Minibinder variants against MsrP

The target is the protein-methionine-sulfoxide reductase catalytic subunit MsrP from Chromobacterium violaceum.

Target sequence: ANDKPNSLKDITSYNNFYEFGTDKSDPAENAHTLRARPWSVLVDGEVAKPRRFSIEELLKFPLEERVYRLRCVEGWSMVIPWVGFPLASLIKQMNPTSRAKYVAFETLQRPSEMPGQRQAVLDWPYREGLRIDEVMHPLAILAVGLYGNALPNQNGAPIRLVVPWKYGFKSIKSIVRIRLQETMPATSWNMANAHEYGFYSNVNPDVDHPRWSQASERRIGEFFKRKTLPFNGYAEQVAGLYRGMDLRKNF

Starting binder sequence: MLEELDRLADAIAEINWMNPDPEVVKAELGEVLSRYPRLVPEELKREILAAFDDHAEEFEREGYSRADLKRVFIEALRRYLRERIEAQ

A model of the two together, with the target as the first chain:
């Protein structure tokens, strides 16, 4: 595939991060108020011993570069050279119980630093979730950087989820809590509009958004649109997670 | 061919972008593109006209002005054609 990384300028200046505003340029303009340090992530729920990790502790995981496609549900896309570590590495360390079936994630709620949270666009804090087998898949990572450097604030500093076979809103930013649980978590876009946004949100060119087609996408910086690939081009690696599921119903 | 690209870009900028019917703008774009067959062979012309539809739809959906559409479309097209020429 033609996976040339997008420029740092593209990646840092065109973002959805509603905690800082709803226009694509707002996060770059407004995210400077976020204090990404000190920072900690609470990991709790269906684990042997709940633990709060400082960002410094999380940075001690062996870091890898992962050049991944990102496909926004709104029809644009990028290729981003993330720096991070497998989410599975953190989750395994927590010794999940047999009741851990889902993982819920929560973004910081701090309107003094995240001014978009003063607007009732979503029910804050932003929440997302994954099935445990998705969490344990080698492609799911926690990103702490891009282009070899720490995450810029507008890209979800200091730590975010990256699940490259799903639409971008599943890749929750500025995480403060990871909870392992038995039940499917409520998620922000599903709570806001379940007709438009399901729980799984795998990239699927055959399942349109109610208001636009998902069959093609605009790679930022390119004149012509590209055909959208099932699972964002990761079908060989991830389609098995969904064997037997009706992927149209489970959007 | 870079001089010819400059003339094409100027000609595209002069079509009636402010016409409220994007199909009229598209028709004018098509007519201009037809005058530059070395830069824009027929198959590429069809692709550019389809790309115009895509760009116009995106800008309407996002609430951007017709002036923004003009500026961004011409800049993106010019960059694409220049890269194509230089890759020859």
């Amino acid at each position: 595939a033609n996976d040339k990384p997008n420029s740092l300028k593209d990646i840092t200046s065109y973002n959805n991060f509603y905690e800082f505003g709803t226009d694509k340029s707002d996060p770059a303009e407004n995210a400077h108020t976020l204090r990404a340090r000190p920072w900690s992530v609470l990991v709790d729920g269906e684990v042997a011993k709940p633990r709060r990790f400082s960002i410094e502790e999380l940075l001690k995981f062996p870091l890898e570069e992962r050049v991944y496609r990102l496909r926004c549900v709104e029809g644009w896309s990028m290729v981003i050279p993330w720096v991070g570590f497998p989410l599975a590495s953190l989750i395994k360390q927590m010794n999940p119980t047999s009741r851990a079936k889902y993982v819920a994630f929560e973004t910081l709620q701090r309107p003094s630093e995240m001014p978009g949270q003063r607007q009732a666009v979503l029910d804050w804090p932003y929440r997302e979730g994954l099935r445990i087998d998705e969490v344990m898949h080698p492609l799911a990572i926690l990103a702490v950087g891009l282009y070899g450097n720490a995450l810029p604030n507008q890209n979800g500093a200091p730590i975010r989820l990256v699940v490259p076979w799903k639409y971008g809103f599943k890749s929750i930013k500025s995480i403060v809590r990871i909870r392992l649980q038995e039940t499917m978590p409520a998620t922000s876009w599903n709570m806001a509009n379940a007709h438009e946004y399901g729980f799984y949100s795998n990239v699927n060119p055959d399942v349109d958004h109610p208001r636009w087609s998902q069959a093609s996408e605009r790679r930022i910086g390119e004149f012509f649109k590209r055909k959208t690939l099932p699972f964002n081009g990761y079908a060989e690696q991830v389609a098995g997670l969904y064997r037997g599921m009706d992927l149209r119903k489970n959007f | 061919m870079l001089e010819e690209l400059d003339r094409l870009a100027d000609a595209i900028a002069e079509i009636n972008w402010m016409n409220p019917d994007p199909e009229v703008v598209k028709a004018e774009l098509g007519e201009v593109l037809s005058r530059y067959p070395r830069l824009v062979p027929e198959e590429l012309k069809r692709e550019i006209l389809a790309a115009f539809d895509d760009h116009a739809e995106e800008f309407e959906r996002e609430g951007y002005s017709r002036a923004d559409l003009k500026r961004v479309f011409i800049e993106a097209l010019r960059r694409y054609l220049r890269e194509r020429i230089e890759a020859q």

All structures and outcomes described here come from computation, and none has been measured in an experiment.

The first design carries the binder substitution E58K, and its predicted binding is much weaker than that of the start. E58, on helix 3, forms salt bridges with target R218 and K225. Lysine brings a positive charge to these two basic residues, which probably explains why the variant has no reliable modelled placement.

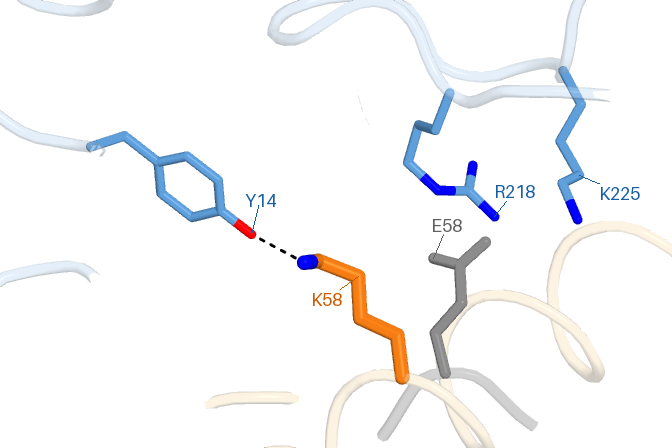
E58K, with the old side chain in gray, the new one in orange, and target Y14, R218 and K225 in blue. Each close-up shows one of several predicted models, with close polar atoms joined by dashes; a bond that most other predictions lack is treated as absent in the text.

H55Y, also on helix 3, comes out behind the start in the prediction. The histidine rests against target R218 and hydrogen bonds to the backbone of target F223. With tyrosine the binding mode is uncertain, perhaps because its hydroxyl cannot stand in for a ring NH.

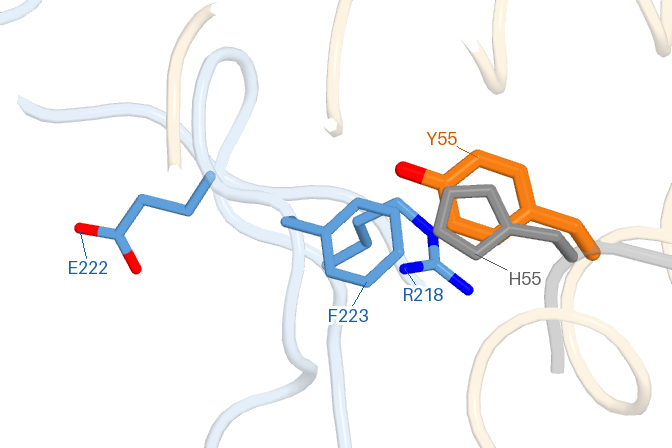
H55Y beside target R218, E222 and F223.

With E47G, predicted affinity decreases sharply. E47 on helix 3 lies against target F224, and the glycine variant cannot be docked with confidence. Glycine offers the ring no side chain and tends to destabilize helices, so either effect could contribute.

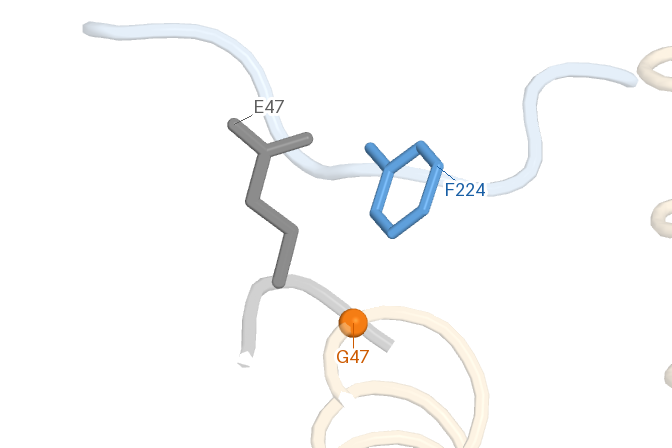
E47G next to target F224.

R79Q/Y80S is strongly disfavored by the calculation. On helix 4, R79 hydrogen bonds to the backbone of target G221, while Y80 contacts target F223 and F224. The variant yields no dependable complex. Losing the aromatic ring is a plausible cause, but the two effects cannot be separated.

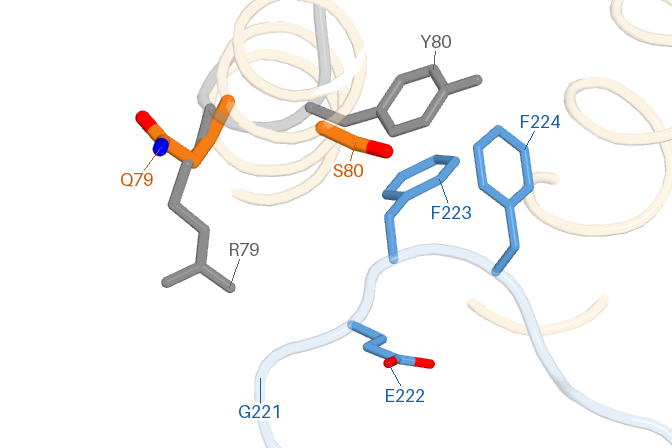
R79Q/Y80S with target G221, E222, F223 and F224.

E47R gives weaker predicted binding than the start. The binder's placement is again uncertain, though the penalty is smaller than with glycine. Arginine may preserve the helix and some of the aliphatic surface that E47 presents to target F224.

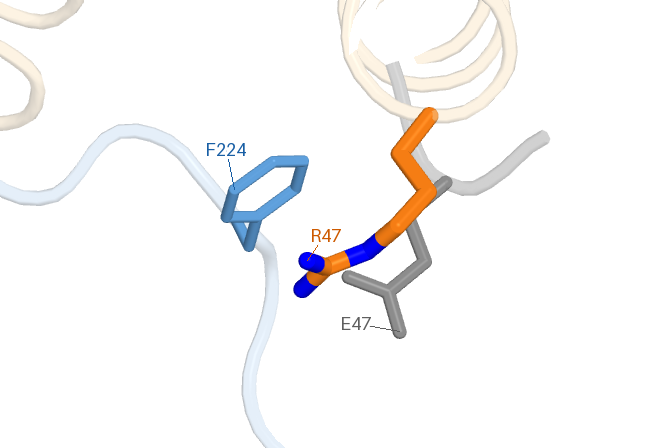
E47R beside target F224.

Y64R increases predicted affinity and becomes the best design so far. Neither side chain at this loop position holds a consistent contact with the target in this comparison. Binder H55 gains a hydrogen bond to target R218, so the benefit may be indirect.

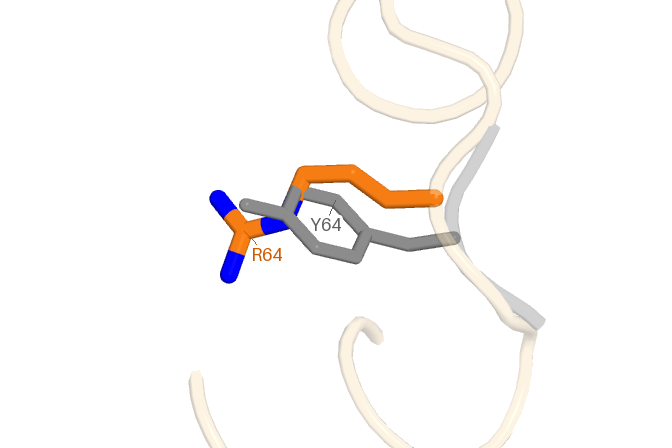
Y64R, with no target residue near enough to be drawn.

Added to Y64R, A51S/E62M comes out ahead in the prediction, and both helix 3 substitutions are carried forward. Serine keeps alanine's contacts with target F223 and F224 and adds a hydrogen bond to the F223 backbone. Binder H55 gives up its own bond to that backbone and leans against the residue instead. E62, which pairs with target K24 in the start, has no lasting contact in the Y64R design, and methionine only grazes target Y14, E74 and W76. The serine hydroxyl is an appealing explanation, but neither substitution is tested alone.

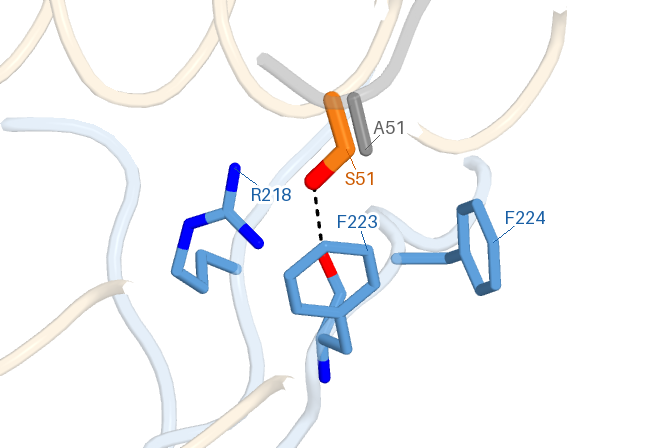
A51S among target R218, F223 and F224.

Predicted binding is much weaker when E47D/I48R is added to Y64R/A51S/E62M. Binder E47 and I48 contact target F224 and F223, respectively, and the variant has no well-defined binding mode. Shortening one side chain and putting a charge on the other could each spoil the nonpolar contact with these rings.

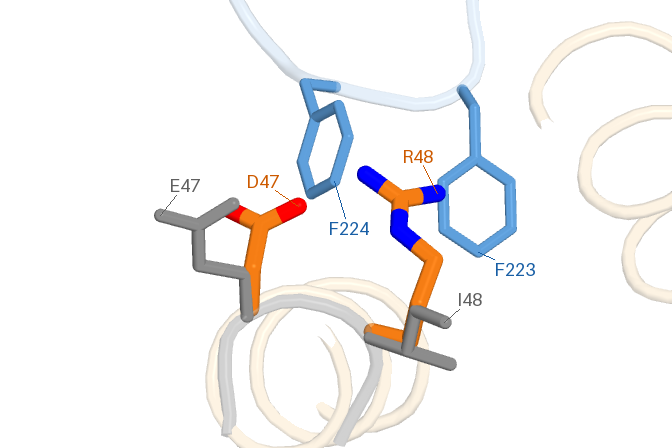
E47D/I48R laid onto the earlier design's pose, with target F223 and F224.

S51V is disfavored by the calculation. Valine still touches target F223 and F224 but cannot make serine's hydrogen bond, and the binder shifts. Binder D54 gains salt bridges with target R218 and K225, and binder R61 gains a backbone hydrogen bond with target R211, while packing is lost between H55 and target F223 and between R61 and target W212. The branched side chain seems to fit poorly enough to outweigh the new polar contacts.

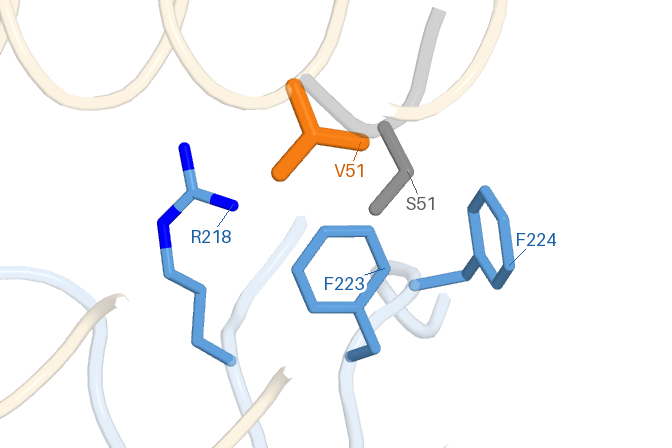
S51V with target R218, F223 and F224.

H55W leaves predicted affinity about the same and is not kept. Like histidine, tryptophan lies against target R218 and F223. It also hydrogen bonds to the F223 backbone while binder S51 loses that bond, which may amount to an even trade. New contacts from binder L44 to target F224 and from binder R64 to target Y14 bring no net gain. Since this larger ring is tolerated, bulk alone is unlikely to explain the earlier tyrosine result.

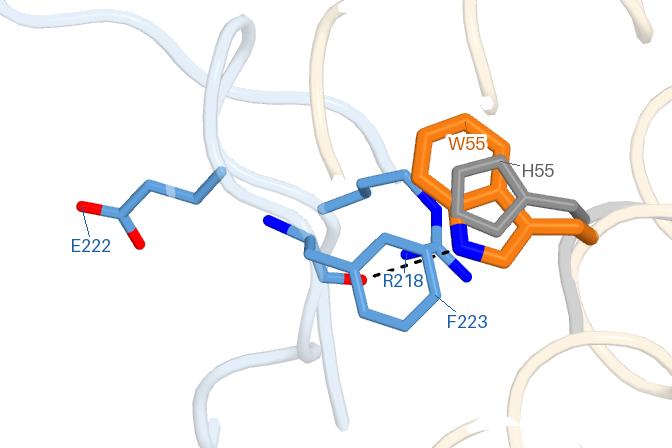
H55W beside target R218, E222 and F223.

S51L/L77V comes out far behind in the prediction. S51 and helix 4 residue L77 both contact target F223, and the variant cannot be placed reliably. Leucine removes the hydroxyl and may crowd the ring, while the shorter valine may leave a gap beside it. Their separate contributions are unknown.

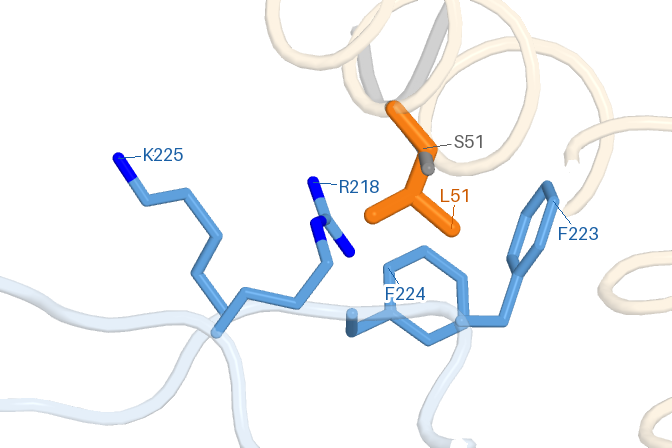
S51L laid onto the earlier design's pose, with target R218, F223, F224 and K225.

E58D causes a large decrease in predicted affinity. Aspartate retains the salt bridges with target R218 and K225 but loses glutamate's packing against R218, and binder R61 ends up near the like charge of target K225. Together with E58K, this suggests that the position needs glutamate's reach as well as its charge.

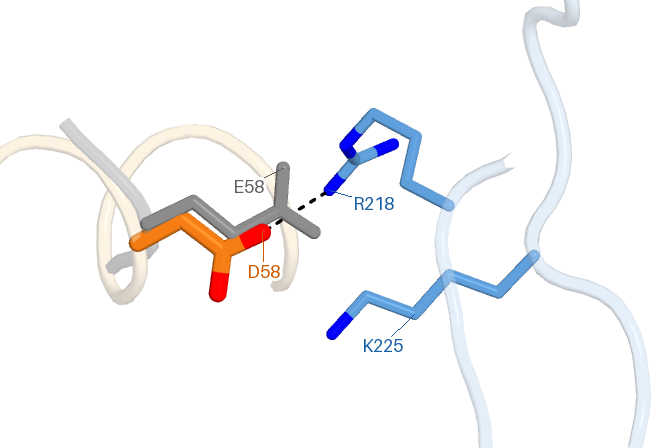
E58D with target R218 and K225.

With R61E, predicted binding is far weaker than for the best design so far. R61 on helix 3 hydrogen bonds to the backbone of target E74 and lies against target W212. Glutamate loses the bond and only brushes the tryptophan. A long hydrogen bond donor probably suits this spot better than a shorter acid placed near an acidic target residue.

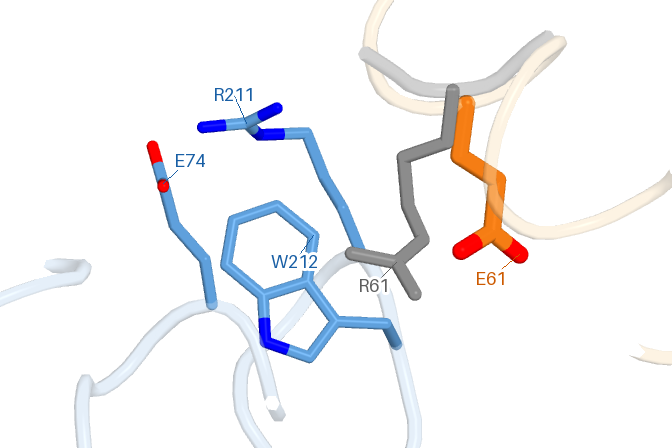
R61E near target E74, R211 and W212.

The calculation strongly disfavors S51E. Glutamate keeps contact with target F223 and F224 and gains a salt bridge with target R218, but the hydrogen bond to the F223 backbone disappears. Fitting a larger, charged group beside two phenyl rings probably costs more than the salt bridge returns.

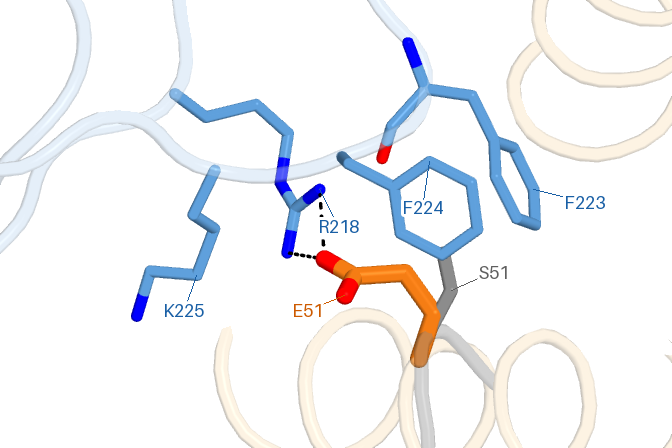
S51E among target R218, F223, F224 and K225.

Predicted affinity decreases steeply with D54P. D54 sits against target K225, and the proline variant gives no trustworthy complex. Proline lacks the backbone NH that a helix needs, so it likely distorts helix 3 amid the contacts made by binder S51, H55 and E58.

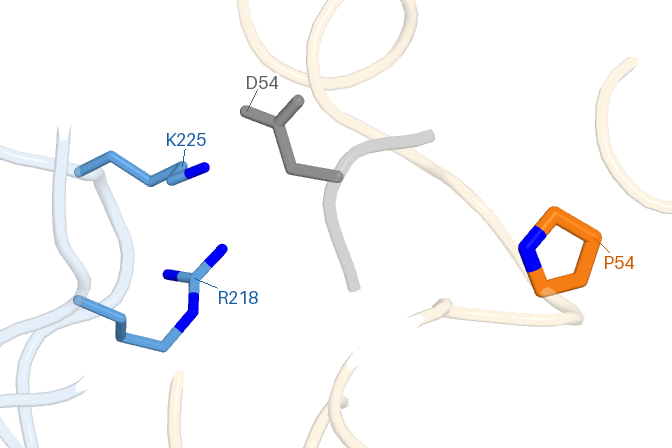
D54P laid onto the earlier design's pose, with target R218 and K225.

A76N is favored by the calculation and joins Y64R/A51S/E62M in the best design so far. Alanine at this helix 4 position touches only target F223. Asparagine keeps that contact, extends to target G221 and E222, and hydrogen bonds to the E222 backbone, so its amide appears well matched to the loop's exposed main chain. Binder R64 also now rests against target Y14 and hydrogen bonds to it.

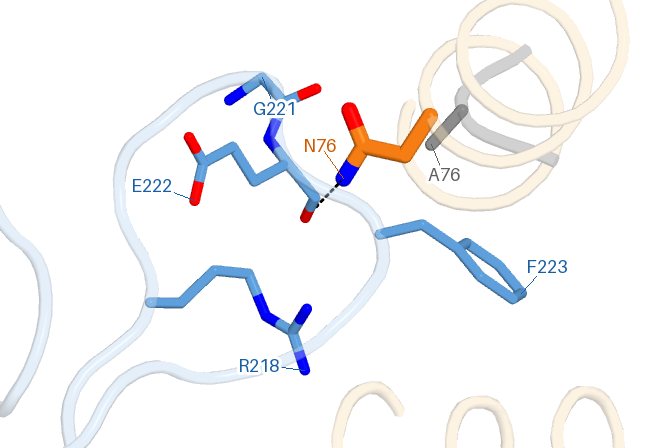
A76N with target R218, G221, E222 and F223.

On that background, E57D comes out behind in the prediction and is dropped. Neither acid at this helix 3 position makes a persistent target contact, although binder M62 loses its contact with target E74. The contacts explain little here, and aspartate's lower helix propensity is one possible cause.

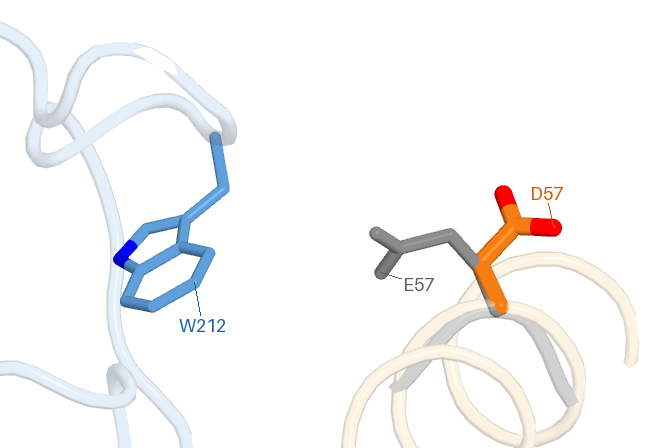
E57D with target W212.

The best design overall is A51S/E62M/Y64R/A76N, whose predicted binding is much stronger than that of the start and whose interface is modelled with confidence.

Final binder sequence: MLEELDRLADAIAEINWMNPDPEVVKAELGEVLSRYPRLVPEELKREILASFDDHAEEFERMGRSRADLKRVFIENLRRYLRERIEAQ

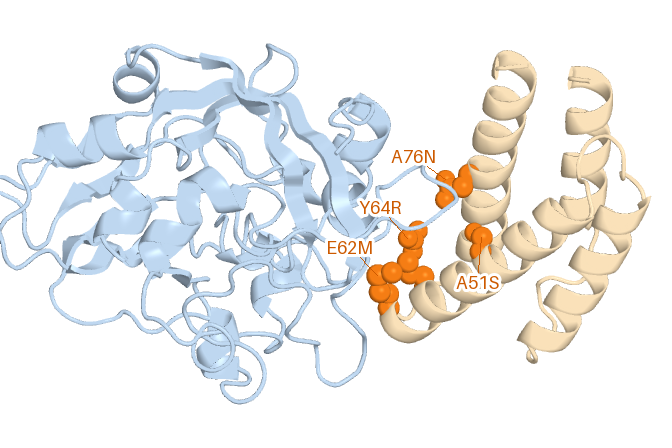
The final complex, with the target in pale blue, the binder in pale orange, and the side chains changed by A51S/E62M/Y64R/A76N as orange spheres.

The predictions favor a binder that surrounds target F223 and F224 with nonpolar surface and hydrogen bonds to the backbone of their loop. Binder E47, I48, F73, L77 and Y80 supply the surface. The hydrogen bonds come from a small serine at 51, asparagine at 76 and arginine at 79. Nearby, target R218 and K225 are best met by glutamate at binder position 58, with histidine or tryptophan serving about equally at 55. Arginine at 61 reaches target E74 and W212, methionine at 62 contacts target E74 and W76, and arginine at 64 engages target Y14.

The predictions argue against larger or charged side chains at binder position 51, tyrosine at 55, a shorter or positive residue at 58, and an acid at 61. They also disfavor trimming the side chains around the two target phenylalanines, and placing glycine or proline in helix 3. Even the conservative change from glutamate to aspartate calls for caution on that helix, since keeping a salt bridge does not ensure that predicted affinity is kept.